# Fitting a nanobody to a Streptomyces DUF1508 protein

A surface that mixes charged and nonpolar groups asks two things of a binder: it must cover the hydrocarbon while leaving each polar group a partner or access to water. The site on this DUF1508 domain-containing protein from Streptomyces posed that problem, with aspartates and arginines lying among valines, alanines and prolines on its strands and loops.

Target: MTVTKDVDGADGGERPDTSGARCRIDVDADGAYSWRVVAQNGRVVAVSARPYGEYGHCRSAFETLCRDHAELAGAVQHTAGGNGWMWLLRDAAGGVVAVSARPYERHSTCRAAWQRFRALLTDMVEVTGSCP

Starting nanobody: QVQLQESGGGLVQAGGSLRLSCAASGSIISLYVMGWYRQAPGKQRELVAHSDLGGGTKYADSVKGRFTISRDNAKNTVYLQMNSLKPEDTAVYYCNAKDYSSTRGIYDYWGQGTQVTVSS

All structures were computed, and every effect came from comparing the scores of predicted interfaces, with nothing measured. Residues are numbered sequentially along each chain, without an antibody numbering scheme. Each variant was built on, and compared with, the best design so far, called the template. Substitutions always refer to the binder.

## CDR1 and the centre of the interface

I28H, in CDR1, was far inferior to the starting template by the score. Isoleucine had rested against the target's T79. Histidine kept that contact, reached the neighbouring A80 and hydrogen-bonded to its backbone. These additions do not explain the loss, although a polar ring may suit this loop less well than an aliphatic group.

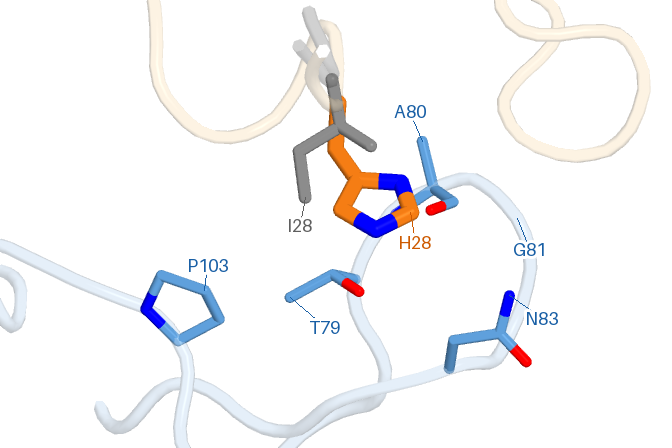
I28H beside target T79, A80 and G81, with the old side chain gray, the new one orange and target residues blue. Throughout, dashed lines are the polar contacts of just the one model drawn; the text follows the consensus of the predictions, so the two can differ.

S101Y, in CDR3, also underperformed badly in silico. The binder's serine had sat against the target's A101, whereas the tyrosine variant could not be placed with confidence. The likely inference was that the space could not hold an aromatic ring.

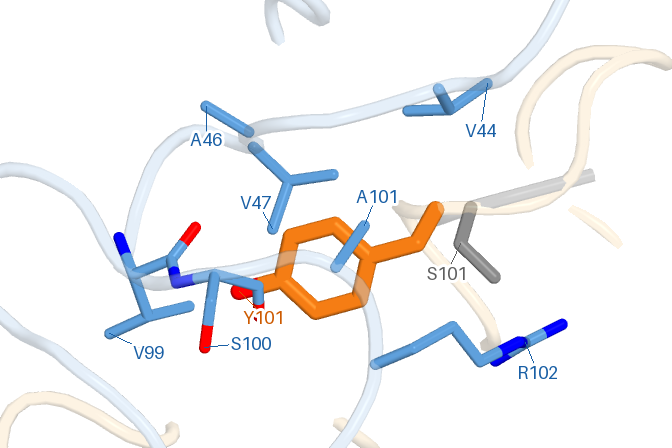
S101Y, laid onto the template's pose, near target V44, V47 and A101.

L53F + Y100F was much inferior by the score. In CDR2, L53 had paired its backbone with the target's A49 and packed against A49 and V99, while Y100 in CDR3 had covered target S34 and V47. With no reliable pose, the effects of enlarging the leucine and removing the tyrosine hydroxyl could not be separated.

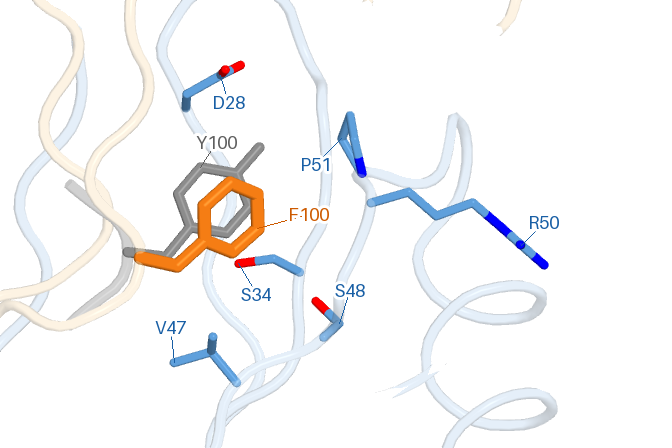
Y100F near target S34, V47 and S48.

L53Y + T103I underperformed by a wide margin in silico, and its binding mode was uncertain. It put a ring in place of the leucine on target A49 and V99, and made a CDR3 threonine that only grazed target R24, R36, G42 and V44 nonpolar. Crowding at position 53 was plausible but unproven.

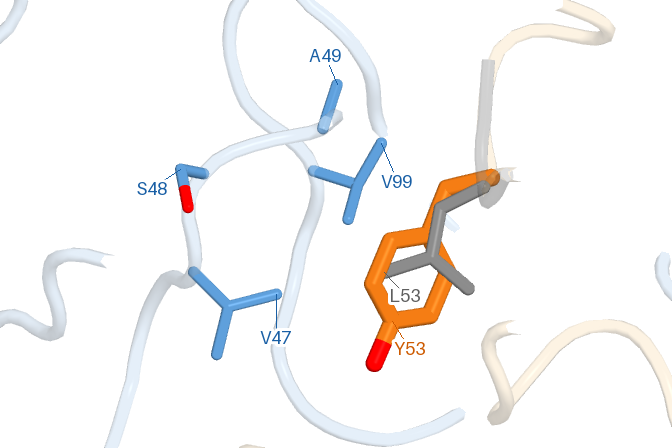
L53Y near target V47, A49 and V99.

## The tip of CDR3

By the score, R104S + G105T was far inferior. Both original residues had lightly brushed the target's R36, with G105 also near its D26, and the variant gave no dependable pose. Glycine permits backbone angles that threonine disfavors, so the loop's shape may have suffered, though losing the arginine could also have mattered.

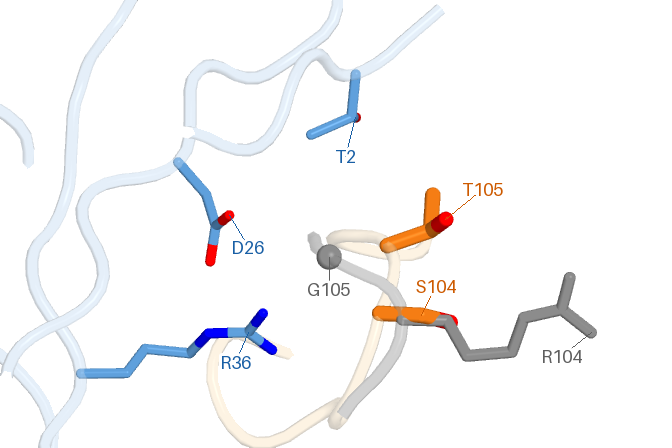
R104S + G105T near target D26 and R36.

G105E underperformed in silico, though less severely. The glutamate made only glancing contact with target R24 and R36 and formed no salt bridge. Backbone hydrogen bonds appeared from binder Y100 to target R36, and from binder T103 and R104 to target R24. The contacts thus left the decline unexplained, but it was consistent with a loop that preferred glycine.

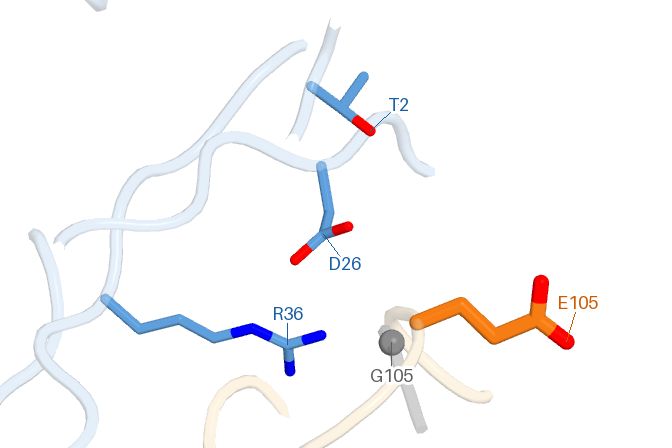
G105E near target D26 and R36.

T103G + R104P proved greatly inferior by the score. Neither original residue had more than skimmed the target, around R24 and R36, yet the complex could no longer be confidently modelled. Glycine loosens a backbone and proline restricts it, so the pair may have reshaped CDR3.

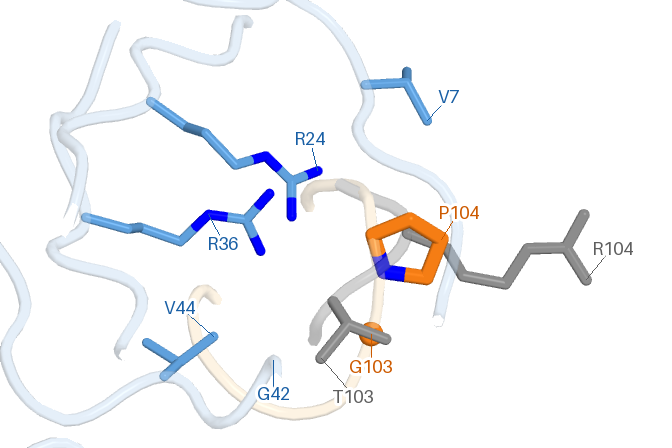
T103G + R104P near target R24, R36 and V44.

## Around the target's V47 to P51 segment

D52F + D99Q heavily underperformed the template in silico and yielded no trustworthy pose. The binder's D52, in CDR2, had lain against the target's R50, a reasonable neighbour for an acid, while D99 in CDR3 had no consistent target contact. Removing two negative charges and adding a ring together left the cause open.

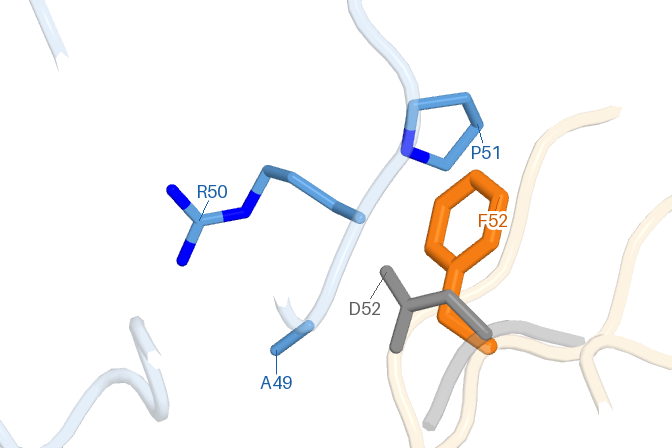
D52F, laid onto the template's pose, near target A49, R50 and P51.

Y100R was superior by the score and replaced the starting design as the template. Arginine retained the tyrosine's packing on target S34 and V47, and added hydrogen bonds to the S34 and S48 side chains and the S48 and R50 backbone. Its own backbone bonded to target R36, and binder V33 gained contact with target P51. Arginine probably suited this patch because its hydrocarbon stem could cover the valine while its guanidinium group donated hydrogen bonds to nearby oxygens.

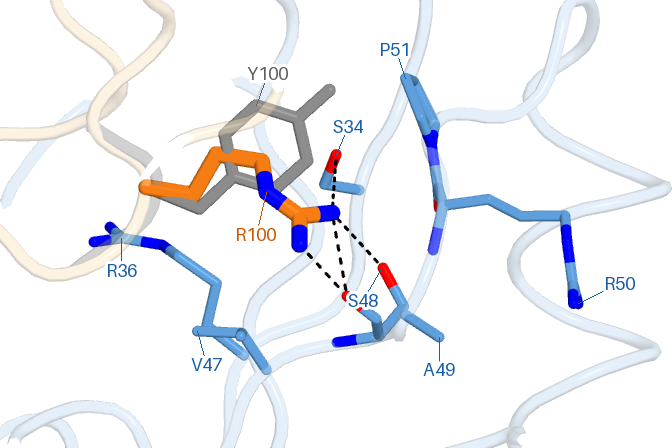
Y100R near target S34, R36, V47, S48 and R50.

I28V + V33I, both in CDR1, outperformed that template in silico and was carried forward. Valine settled against the target's G81, which I28 had scarcely reached, and I33 kept the contact with target P51. Binder S30 gained packing on target T79, while binder H50, D52 and R100 lost packing on target P51, A49 and S34, respectively. Small aliphatic adjustments may have seated the loop better, but neither substitution could be credited alone.

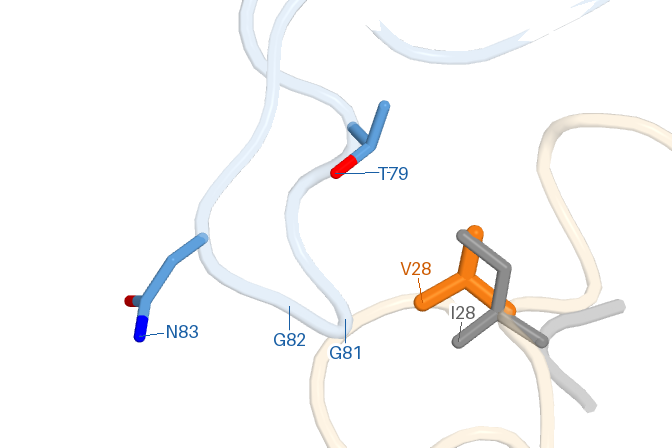
I28V near target T79 and G81.

G54D + R100Y was markedly inferior by the score. It placed a charge on a CDR2 glycine that had just touched the nonpolar target residues A49 and V96, and removed the arginine that bonded to target S34 and S48. No convincing pose emerged to show which mattered more.

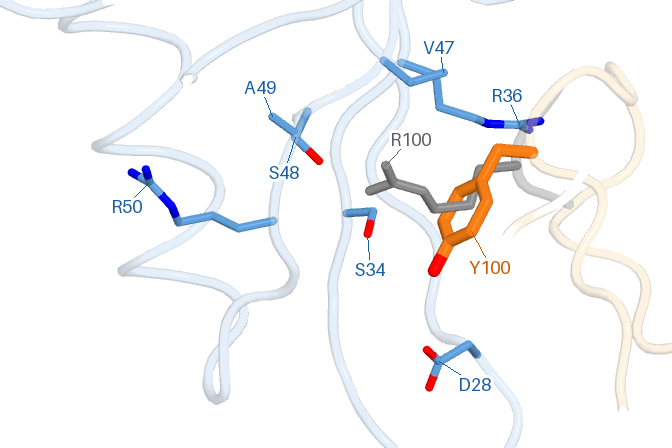
R100Y, from the double substitution, near target S34, V47 and S48.

R100Y alone underperformed in silico, plainly but less steeply. Tyrosine packed on target S34 and V47 and hydrogen-bonded to S34, but the bonds to S48 and R36 disappeared. New packing of binder V28 on target A80, and of binder D52 on target A49, did not compensate. This supported the value of the arginine's polar network and suggested that G54D had added to the preceding loss.

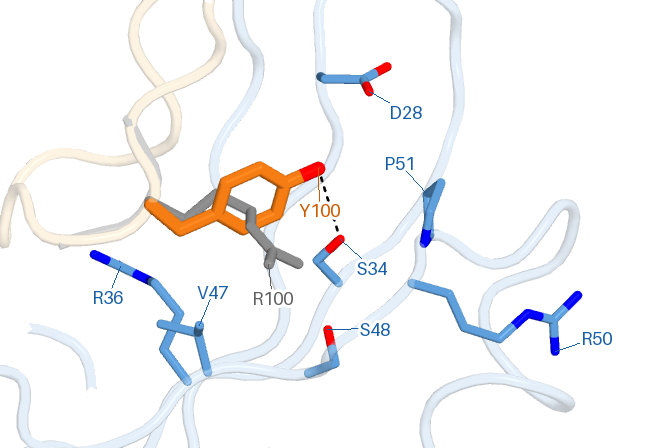
R100Y alone, near target S34, R36, V47 and S48.

## The loop flanks and the nonpolar patches

T103G was about level with the template by the score and was not retained. Threonine had made marginal contact with target R24 and G42, while glycine formed a backbone hydrogen bond to R24. The side chain therefore seemed dispensable. This cast suspicion on R104P in the earlier pair, although the template had since changed.

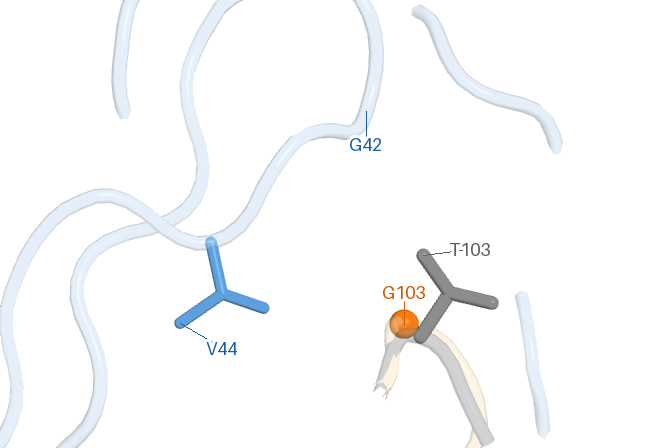
T103G near target G42 and V44.

In silico, L53F alone underperformed severely. Phenylalanine still touched target V99 and reached M86, but lost both the packing and the backbone pairing with A49. The ring probably pushed CDR2 out of register, an interpretation that also fitted both earlier variants with an aromatic residue here.

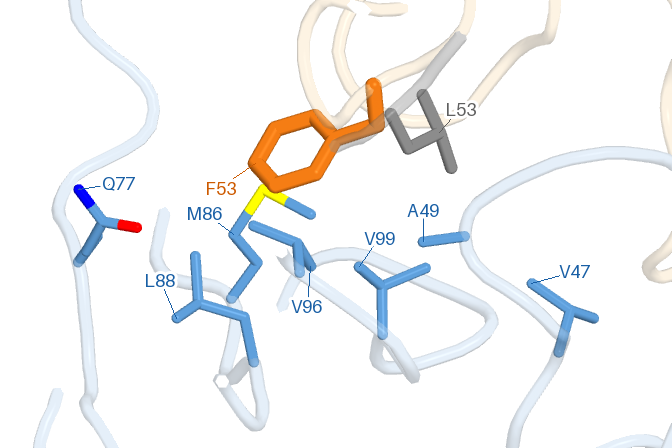
L53F among target A49, M86 and V99.

S101A was superior by the score and became the template. The binder's alanine kept the contact with target A101 and added one with V44. Elsewhere, binder V28 and I29 packed on target A80, and binder R100 regained its packing on target S34. Together with S101Y, this suggested a tight, nonpolar space that suited a methyl group better than a hydroxyl or a ring.

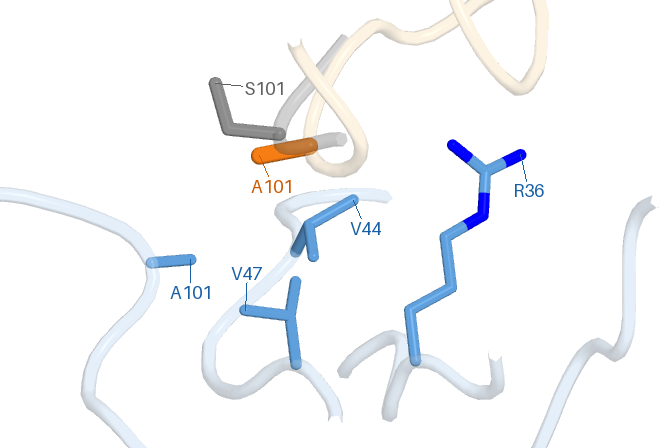
S101A near target V44, V47 and A101.

S30F + I106L was far inferior by the score. In CDR1, S30 had packed on target T79 and hydrogen-bonded to the A80 backbone. Phenylalanine lay against target M86 instead, and binder V28 and I29 lost their hold on the T79–A80 loop. In CDR3, L106 kept the isoleucine's contacts with target D26 and D28 and added V27. The disruption pointed toward S30F, but no variant isolated it.

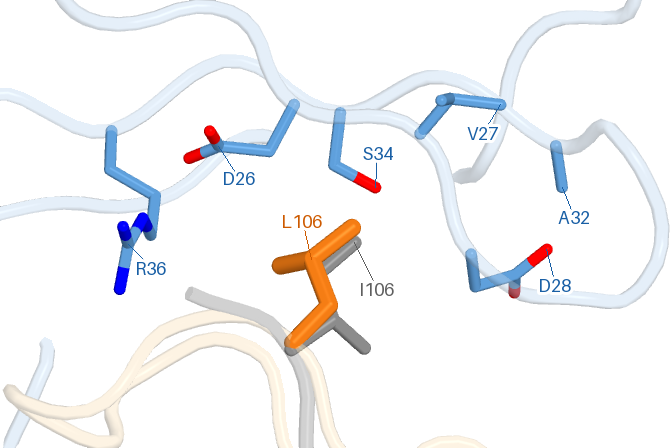
I106L near target D26, V27 and D28.

## What the target favors

The best design carried I28V + V33I + Y100R + S101A. It was far superior to the start by the score, and its interface was predicted with confidence.

Final nanobody: QVQLQESGGGLVQAGGSLRLSCAASGSVISLYIMGWYRQAPGKQRELVAHSDLGGGTKYADSVKGRFTISRDNAKNTVYLQMNSLKPEDTAVYYCNAKDRASTRGIYDYWGQGTQVTVSS

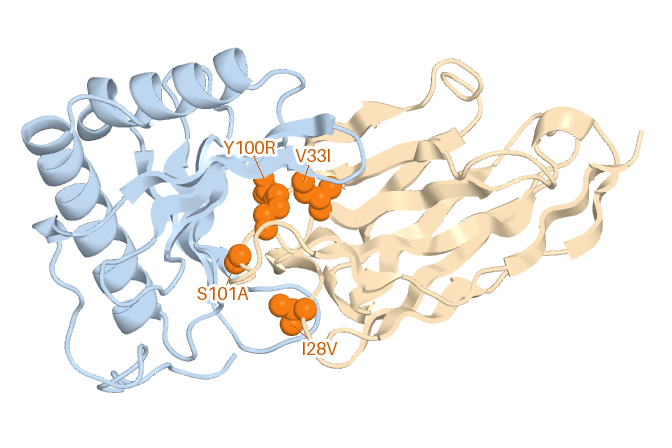
The final complex, with the target pale blue, the binder pale orange and side chains that differ from the start shown as orange spheres.

The predictions favored arginine at binder position 100, covering target V47 and hydrogen-bonding to S34 and S48, and alanine at 101, against target V44 and A101. They favored leucine at 53, with its backbone paired to target A49. In CDR1, the preferred combination had aliphatic V28 and small, polar S30 on the target's T79–A80 loop, with I33 on target P51.

Other contacts persisted from start to finish without being varied. Binder K98 formed salt bridges with target D28 and D30, and framework Y37 hydrogen-bonded to the same D30. Binder L31 packed on target M86, R102 and P103, and the backbone of binder S102 bonded to target R36.

The predictions argued against aromatic rings at binder positions 53 and 101, histidine at 28 and replacing G105. Less certainly, they disfavored phenylalanine at 30, aspartate at 54 and proline at 104. Extra contacts alone did not ensure a better design: the modelled interface favored compact side chains in tight spaces and a long hydrogen-bond donor where the target offered oxygens.